A lone tryptophan marks the binding site on YbaB, a nucleoid-associated protein from Mycobacterium. It sits on a strand rich in aliphatic residues, which leads through a proline and glycine loop into a helical surface.

The target sequence is MSSVHPEVQKAMDFADQVSERLMASLDEMRTYTAERLSEDREIAVKVDMNGELVDLWLKPGVLDRKSAAAIAKEISRLVAAANEDAAAAVARLYQETTADEPAADVDEAS

The starting design, a 65-residue minibinder with five strands, is NRVIKIRDNDDDEVEEMEIENTEDYLIVRLKGKTADGEEVELEFRIGRDGKPATATVVARRRRAA

Predicted starting complex, target first:
């Protein structure tokens, strides 16, 4: 049970390592948020990696200073910008995941 | 659809906020007060994929004169 061939043990250790890395990546995706603040600092939004709105902040008094239509337009603008940030984060994670593919130039150096 | 409810009693103007994410819209329903104490309920619909954003007054409660 504890006495396995060294190559089998190395394969099991590698599988554990890959599993741990995958779980860390999934956790990062589940907890990621992107935030954007309006230029006048009165409206902020927070989106997740799926592009879904998870929080909205309105500065006290904004409902008296801005029309509902103006607020809606600004929310839309902020969400679009935050979604661009989230898309960049997803692309970075994808590159990081696929960067482990064996590259011939790396293996040939040894 | 995912609905997120946010209660924020640190802000005199915004009392409650509910966020609903759907296929076509990000919907924010907000209950708050104006400076003169009028209760308002607003719904913001933020369209996905370039659809326009709209705002609707869902309810308004004012003092009787």

Every structure and outcome described here is a computed prediction, with no binding measurement behind it. Each candidate is made from the current lead, initially the starting design, and is judged against it.

The first candidate is R2Y+M17T. Binder R2, on the first strand, forms a salt bridge with target E52, and M17, on the second, rests against target L56. The pair is predicted to impair binding severely. The binder can no longer be placed reliably on the target, perhaps because a charge pair is gone, perhaps because threonine is short and partly polar.

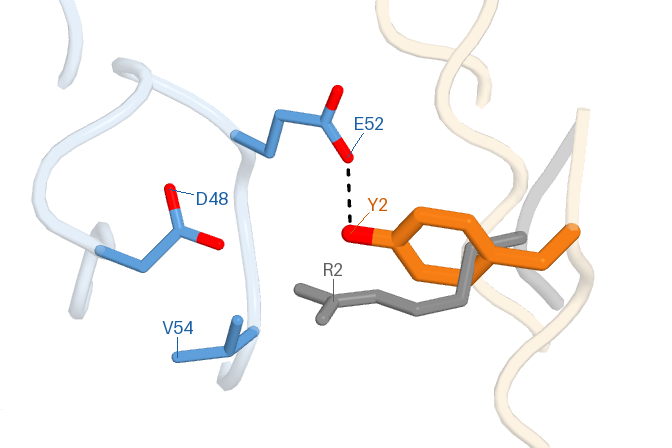
R2Y beside target D48, E52 and V54, with the old side chain in gray, the new one in orange and target residues in blue. The close-ups each come from a single predicted structure, whose polar contacts are dashed; a bond that most other predictions lack is treated as absent in the text.

M17E+T54F again replaces the methionine on target L56, along with a fifth-strand threonine that only grazes target A72. The result is a large predicted loss, with no dependable arrangement of the two chains. A carboxylate is probably a poor neighbor for leucine, although the bulky phenylalanine could also be responsible.

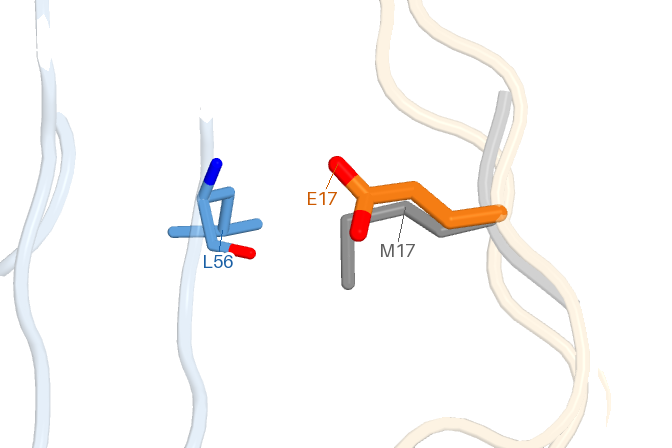
M17E and target L56.

N21H alters a second-strand asparagine that lies against target E52 and L53 and hydrogen bonds to the L53 backbone. This candidate ranks worse. Its contacts are uncertain, but a bond to a backbone depends on distance and angle, and an imidazole ring may not reproduce the geometry of the short amide.

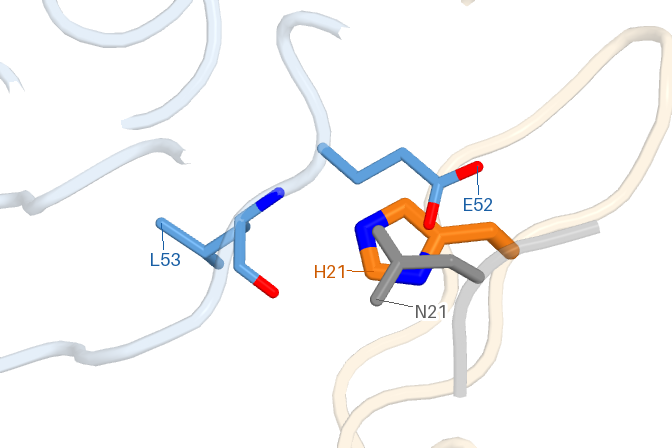
N21H next to target E52 and L53.

On the binder's fourth strand, I46 meets A72, I75 and S76 of the target helix. I46A is predicted to weaken binding greatly, and no trustworthy complex emerges. Because the edit stands alone, the loss can be assigned to this position. Alanine's methyl group presumably cannot cover the helical patch that isoleucine occupies.

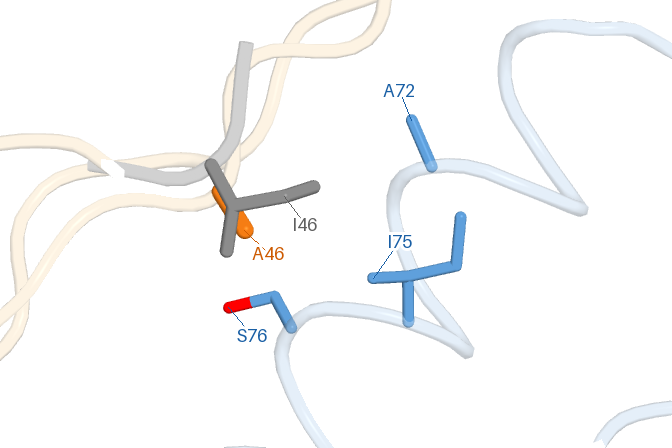
I46A with target A72, I75 and S76.

L30I exchanges isomers on the third strand, where the leucine lightly brushes target L58 and L63. The edit is predicted to impair binding. Isoleucine keeps only the faint contact with L58, and binder D11 parts from target P60. Branching closer to the backbone may disturb the local fit even though the volume is unchanged.

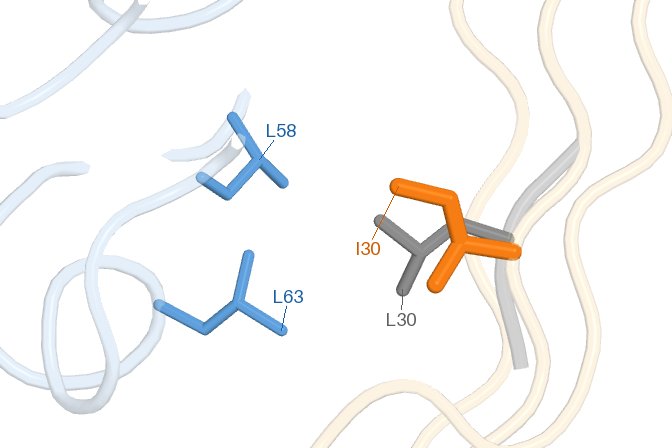
L30I near target L58 and L63.

E13L+T54H replaces a second-strand glutamate that touches target G61 and hydrogen bonds to its backbone, while lying near the like charge of target D64. Binder T54 has only its marginal contact with target A72. The candidate ranks far worse, and its position on the target is unresolved. Losing the hydrogen bond may outweigh any relief from repulsion, but the histidine's share is unknown.

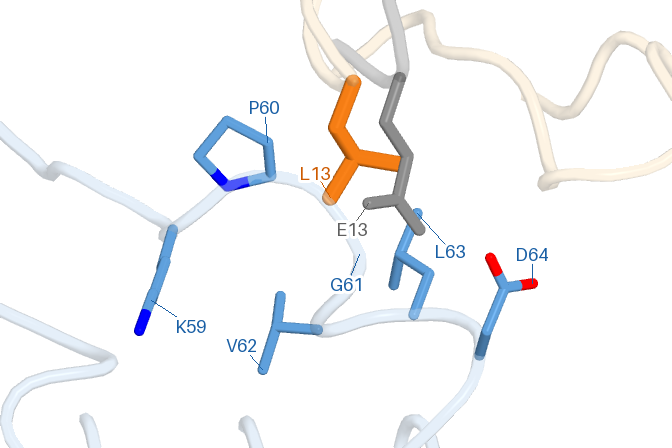
E13L beside the target segment from K59 to D64.

In R2H+D11L, the residues replaced are the arginine paired with target E52 and a loop aspartate resting on target P60. A large loss is predicted, without a credible binding mode. Histidine, like tyrosine before it, is mostly uncharged and would be a poor substitute in the salt bridge. Neither candidate, however, tests the arginine alone.

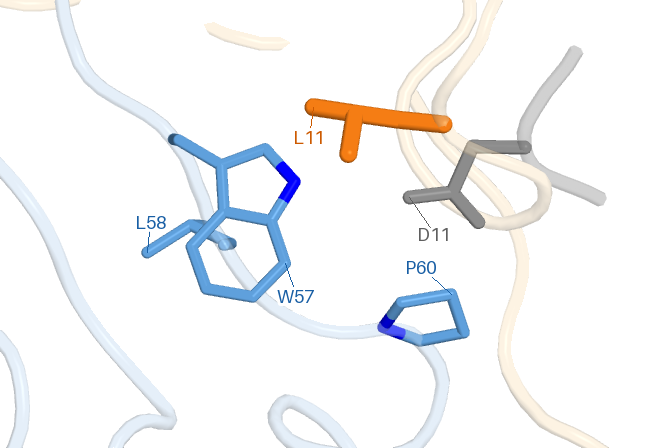
D11L with target W57, L58 and P60.

A55V enlarges a fifth-strand alanine that sits against target A68. It ranks worse than the current lead. Valine still touches A68, but binder F44 loses target I75, which suggests that the extra bulk props the sheet away from the helix.

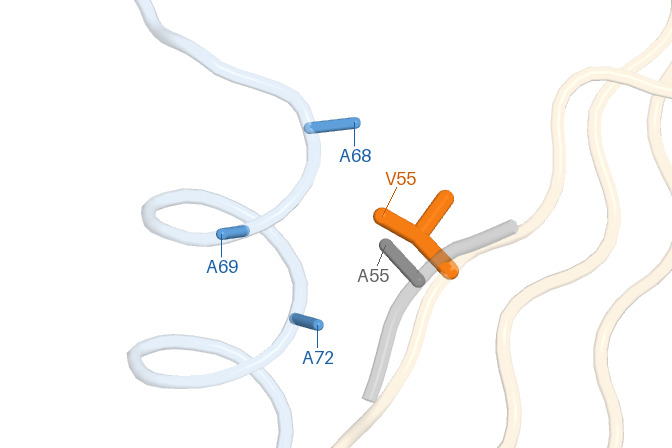
A55V facing target A68, A69 and A72.

E15I replaces a second-strand glutamate that has no persistent contact with the target. The edit is predicted to improve binding, and this candidate becomes the current lead. The isoleucine finds no steady partner either, so contacts do not explain the gain. Its preference for strand conformations, or the removal of a charge from a very acidic stretch of the binder, might contribute.

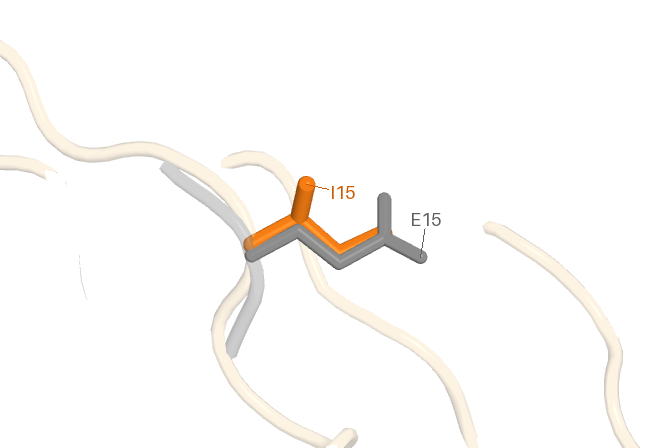
E15I, with no target residue close enough to be drawn.

N21Q+A35P involves the asparagine that touches target E52 and bonds to the L53 backbone, and a loop alanine whose own backbone bonds to target D64. Together the edits are predicted to weaken binding sharply. The chains have no reliable placement. Glutamine may overshoot the geometry that suits asparagine, while proline restricts the loop and lacks a backbone amide hydrogen to donate.

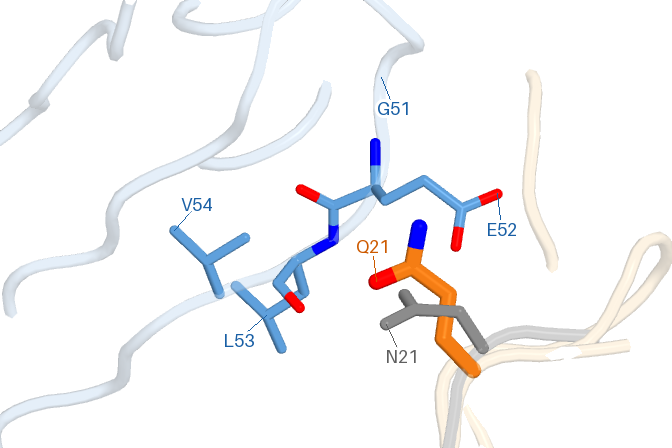
N21Q, laid onto the earlier design's pose, with target G51, E52, L53 and V54.

L26Q+L30I changes two third-strand leucines. Binder L26 nestles against target L53 and V79, whereas L30 just reaches target L58. The candidate ranks far worse and yields no interpretable interface. L30I was already unfavorable in the starting design, and a polar amide between aliphatic side chains plausibly adds to the cost.

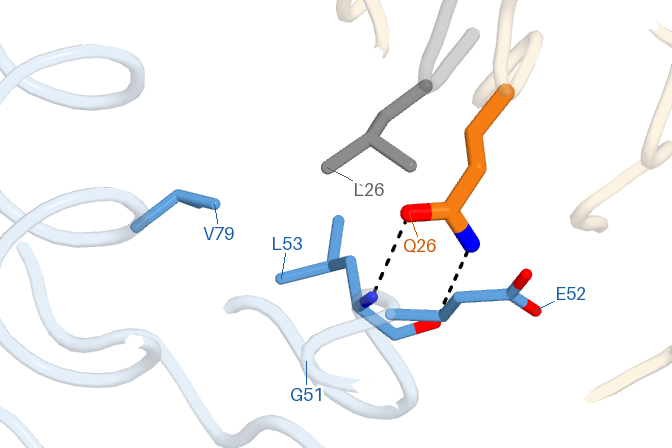
L26Q among target G51, E52, L53 and V79.

L26A+L30E edits the same leucines, one on target L53 and V79 and the other skimming L58. The predicted loss is again large, and the binder's location is uncertain. Alanine could leave a hollow, and glutamate could bring a charge into nonpolar surroundings, but the two effects cannot be separated.

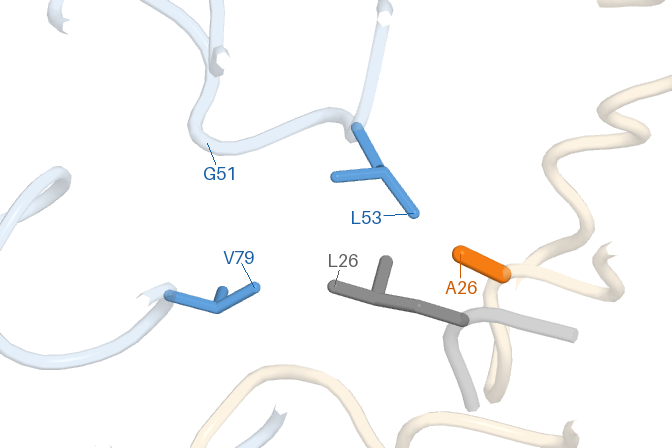
L26A with target G51, L53 and V79.

D8Q+D10E lengthens two first-strand aspartates, neither in steady contact with the target. The pair is predicted to strengthen binding and is carried forward. Binder Q8 lies against target W57 and hydrogen bonds to the L58 backbone, while binder E10 hydrogen bonds to W57 and touches P60. Binder I15 now meets target L58 and L63, although L26 loses target V79 and A35 loses its bond to target D64. An extra methylene in each side chain probably brings the polar ends within reach of the target, but neither edit can be credited alone.

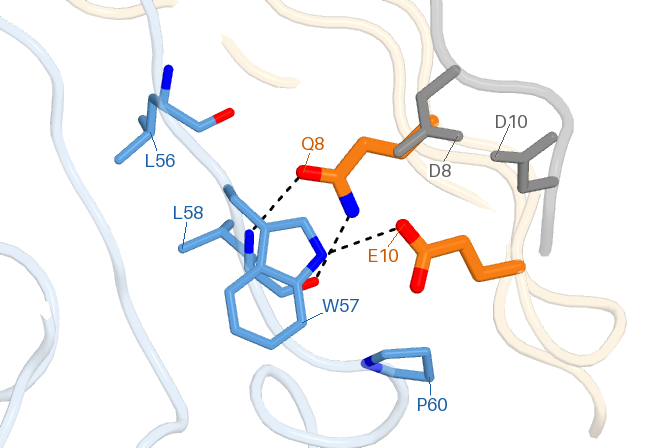
D8Q+D10E alongside target L56, W57, L58 and P60.

I4F+L26I changes a first-strand isoleucine on target V54 and the third-strand leucine that now touches only target L53. A predicted gain makes this candidate the current lead. F4 spans target L53 and V54, and I26 reaches both L53 and V79. Elsewhere, binder R2 settles against target E52, I6 meets target L56 and R48 bonds to the target G51 backbone, while I15 loses target L58. The two edits together seem to enclose L53 more fully in nonpolar side chains.

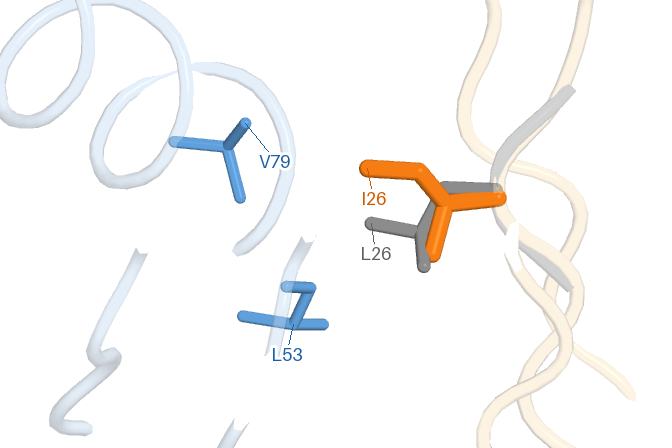
L26I with target L53 and V79.

L30Q+F44V replaces the leucine now resting on target L63 and a fourth-strand phenylalanine that covers target A68, I71, A72 and I75. This combination is predicted to impair binding heavily, leaving no well-defined complex. Valine is probably too small to stand in for the ring along the helix, and glutamine may be too polar for a place beside L63.

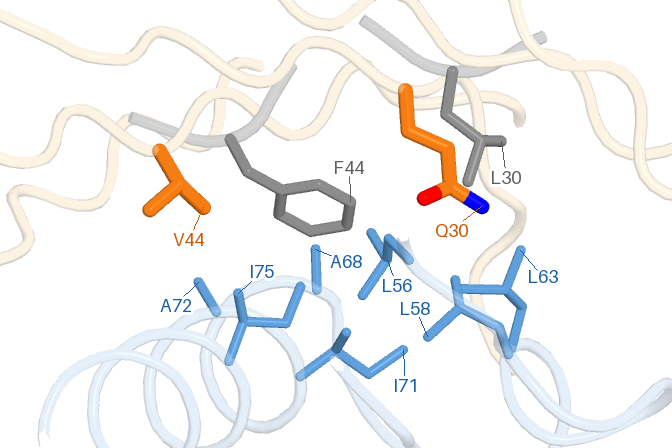
L30Q+F44V with target L63, A68, I71, A72 and I75.

I26V+A55R shortens the isoleucine between target L53 and V79 and puts a long, charged side chain where alanine meets target A68. It ranks far worse. V26 retains only L53, and R55 finds no stable partner. Binder I6 and V28 both lose target L56, and binder L30 shifts from target L63 to L58. Valine may lack reach, and arginine, like the earlier valine at binder position 55, may be too large for close approach to the helix.

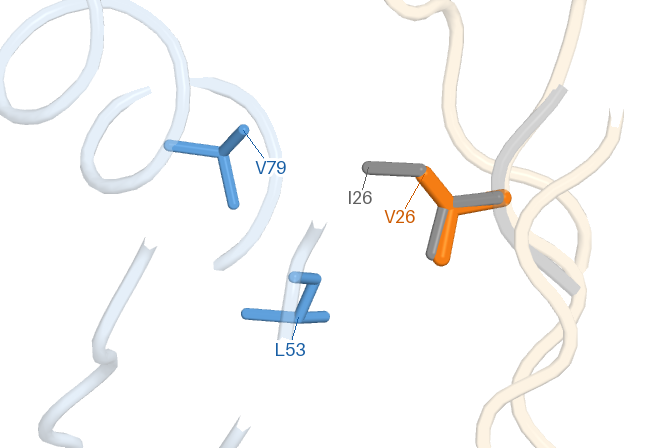
I26V beside target L53 and V79.

D11P+I15Y alters the loop aspartate on target P60 and the second-strand isoleucine on target L63. The outcome is a predicted loss. Y15 touches both L58 and L63, but P11 makes no lasting contact and binder I6 separates from target L56. A stiffened loop or a crowding ring could be the cause. Broader contact at one position does not guarantee a better interface overall.

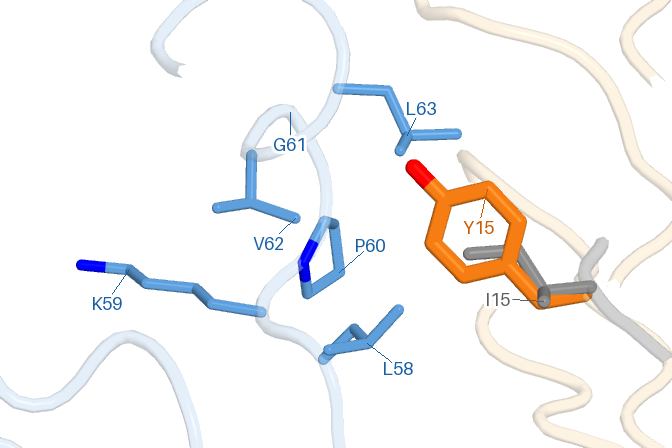
I15Y near the target segment from L58 to L63.

I19A+I26L trims a second-strand isoleucine lying on target L53 and D55, and restores leucine where I26 meets target L53 and V79. The edits are predicted to weaken binding greatly. A19 scarcely reaches L53, and L26 keeps L53 but not V79. Binder R2 no longer nestles against target E52, E10 loses its bond to target W57, and I15 leaves target L63. Binder Q8 gains a bond to the target L56 backbone, while E13 approaches the like charge of target D64. Thinner packing around L53 may let the whole interface slip.

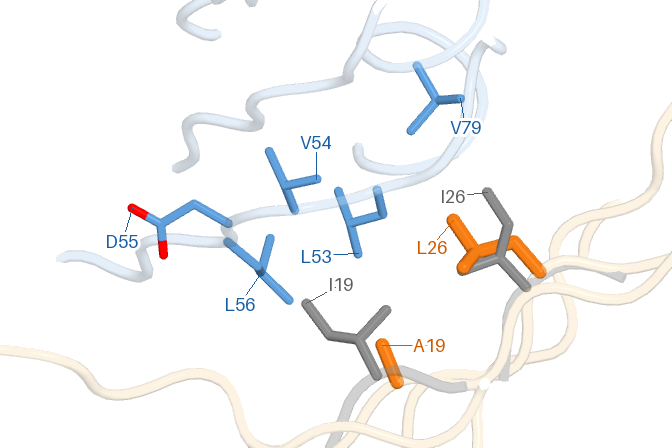
I19A+I26L with target L53, V54, D55, L56 and V79.

The best design overall carries I4F+D8Q+D10E+E15I+L26I. It ranks far better than the starting design, and its interface is predicted with confidence.

Its sequence is NRVFKIRQNEDDEVIEMEIENTEDYIIVRLKGKTADGEEVELEFRIGRDGKPATATVVARRRRAA

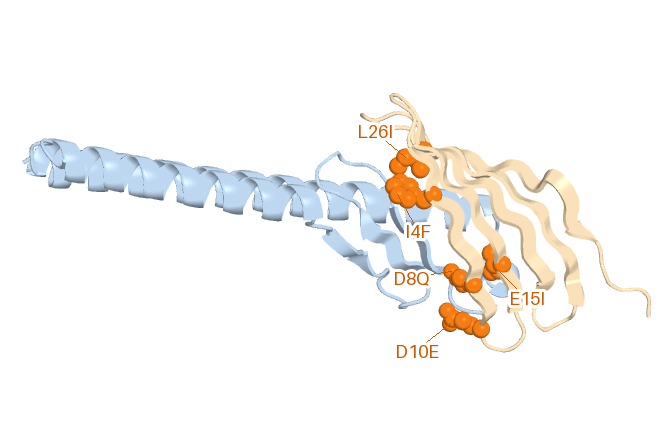
The final complex, with the target in pale blue, the binder in pale orange and the side chains that differ from the start as orange spheres.

The predictions favor a binder whose sheet covers both the strand and the helix of this site with well-fitted nonpolar side chains. Binder F4, I19 and I26 surround target L53. Binder I6, M17 and V28 cover target L56, and I15 and L30 meet target L63. Against the helix, the favored pattern combines large hydrophobic residues, F44 and I46, with a small alanine at binder position 55. Single edits support I46, A55, L30, N21 and I15, whereas the case for the other positions rests on paired edits or modelled contacts.

Around this core, the predictions favor polar side chains of suitable length. Binder R2 pairs with target D48 and E52, and Q8 and E10 reach target W57. Binder Q8, E13, N21 and R48 bond to the target backbone at L58, G61, L53 and G51, respectively. The changes to avoid, by the same predictions, are shrinking the core side chains, putting polar or charged groups among them, adding bulk opposite target A68, and replacing the residues that supply the salt bridges and backbone hydrogen bonds.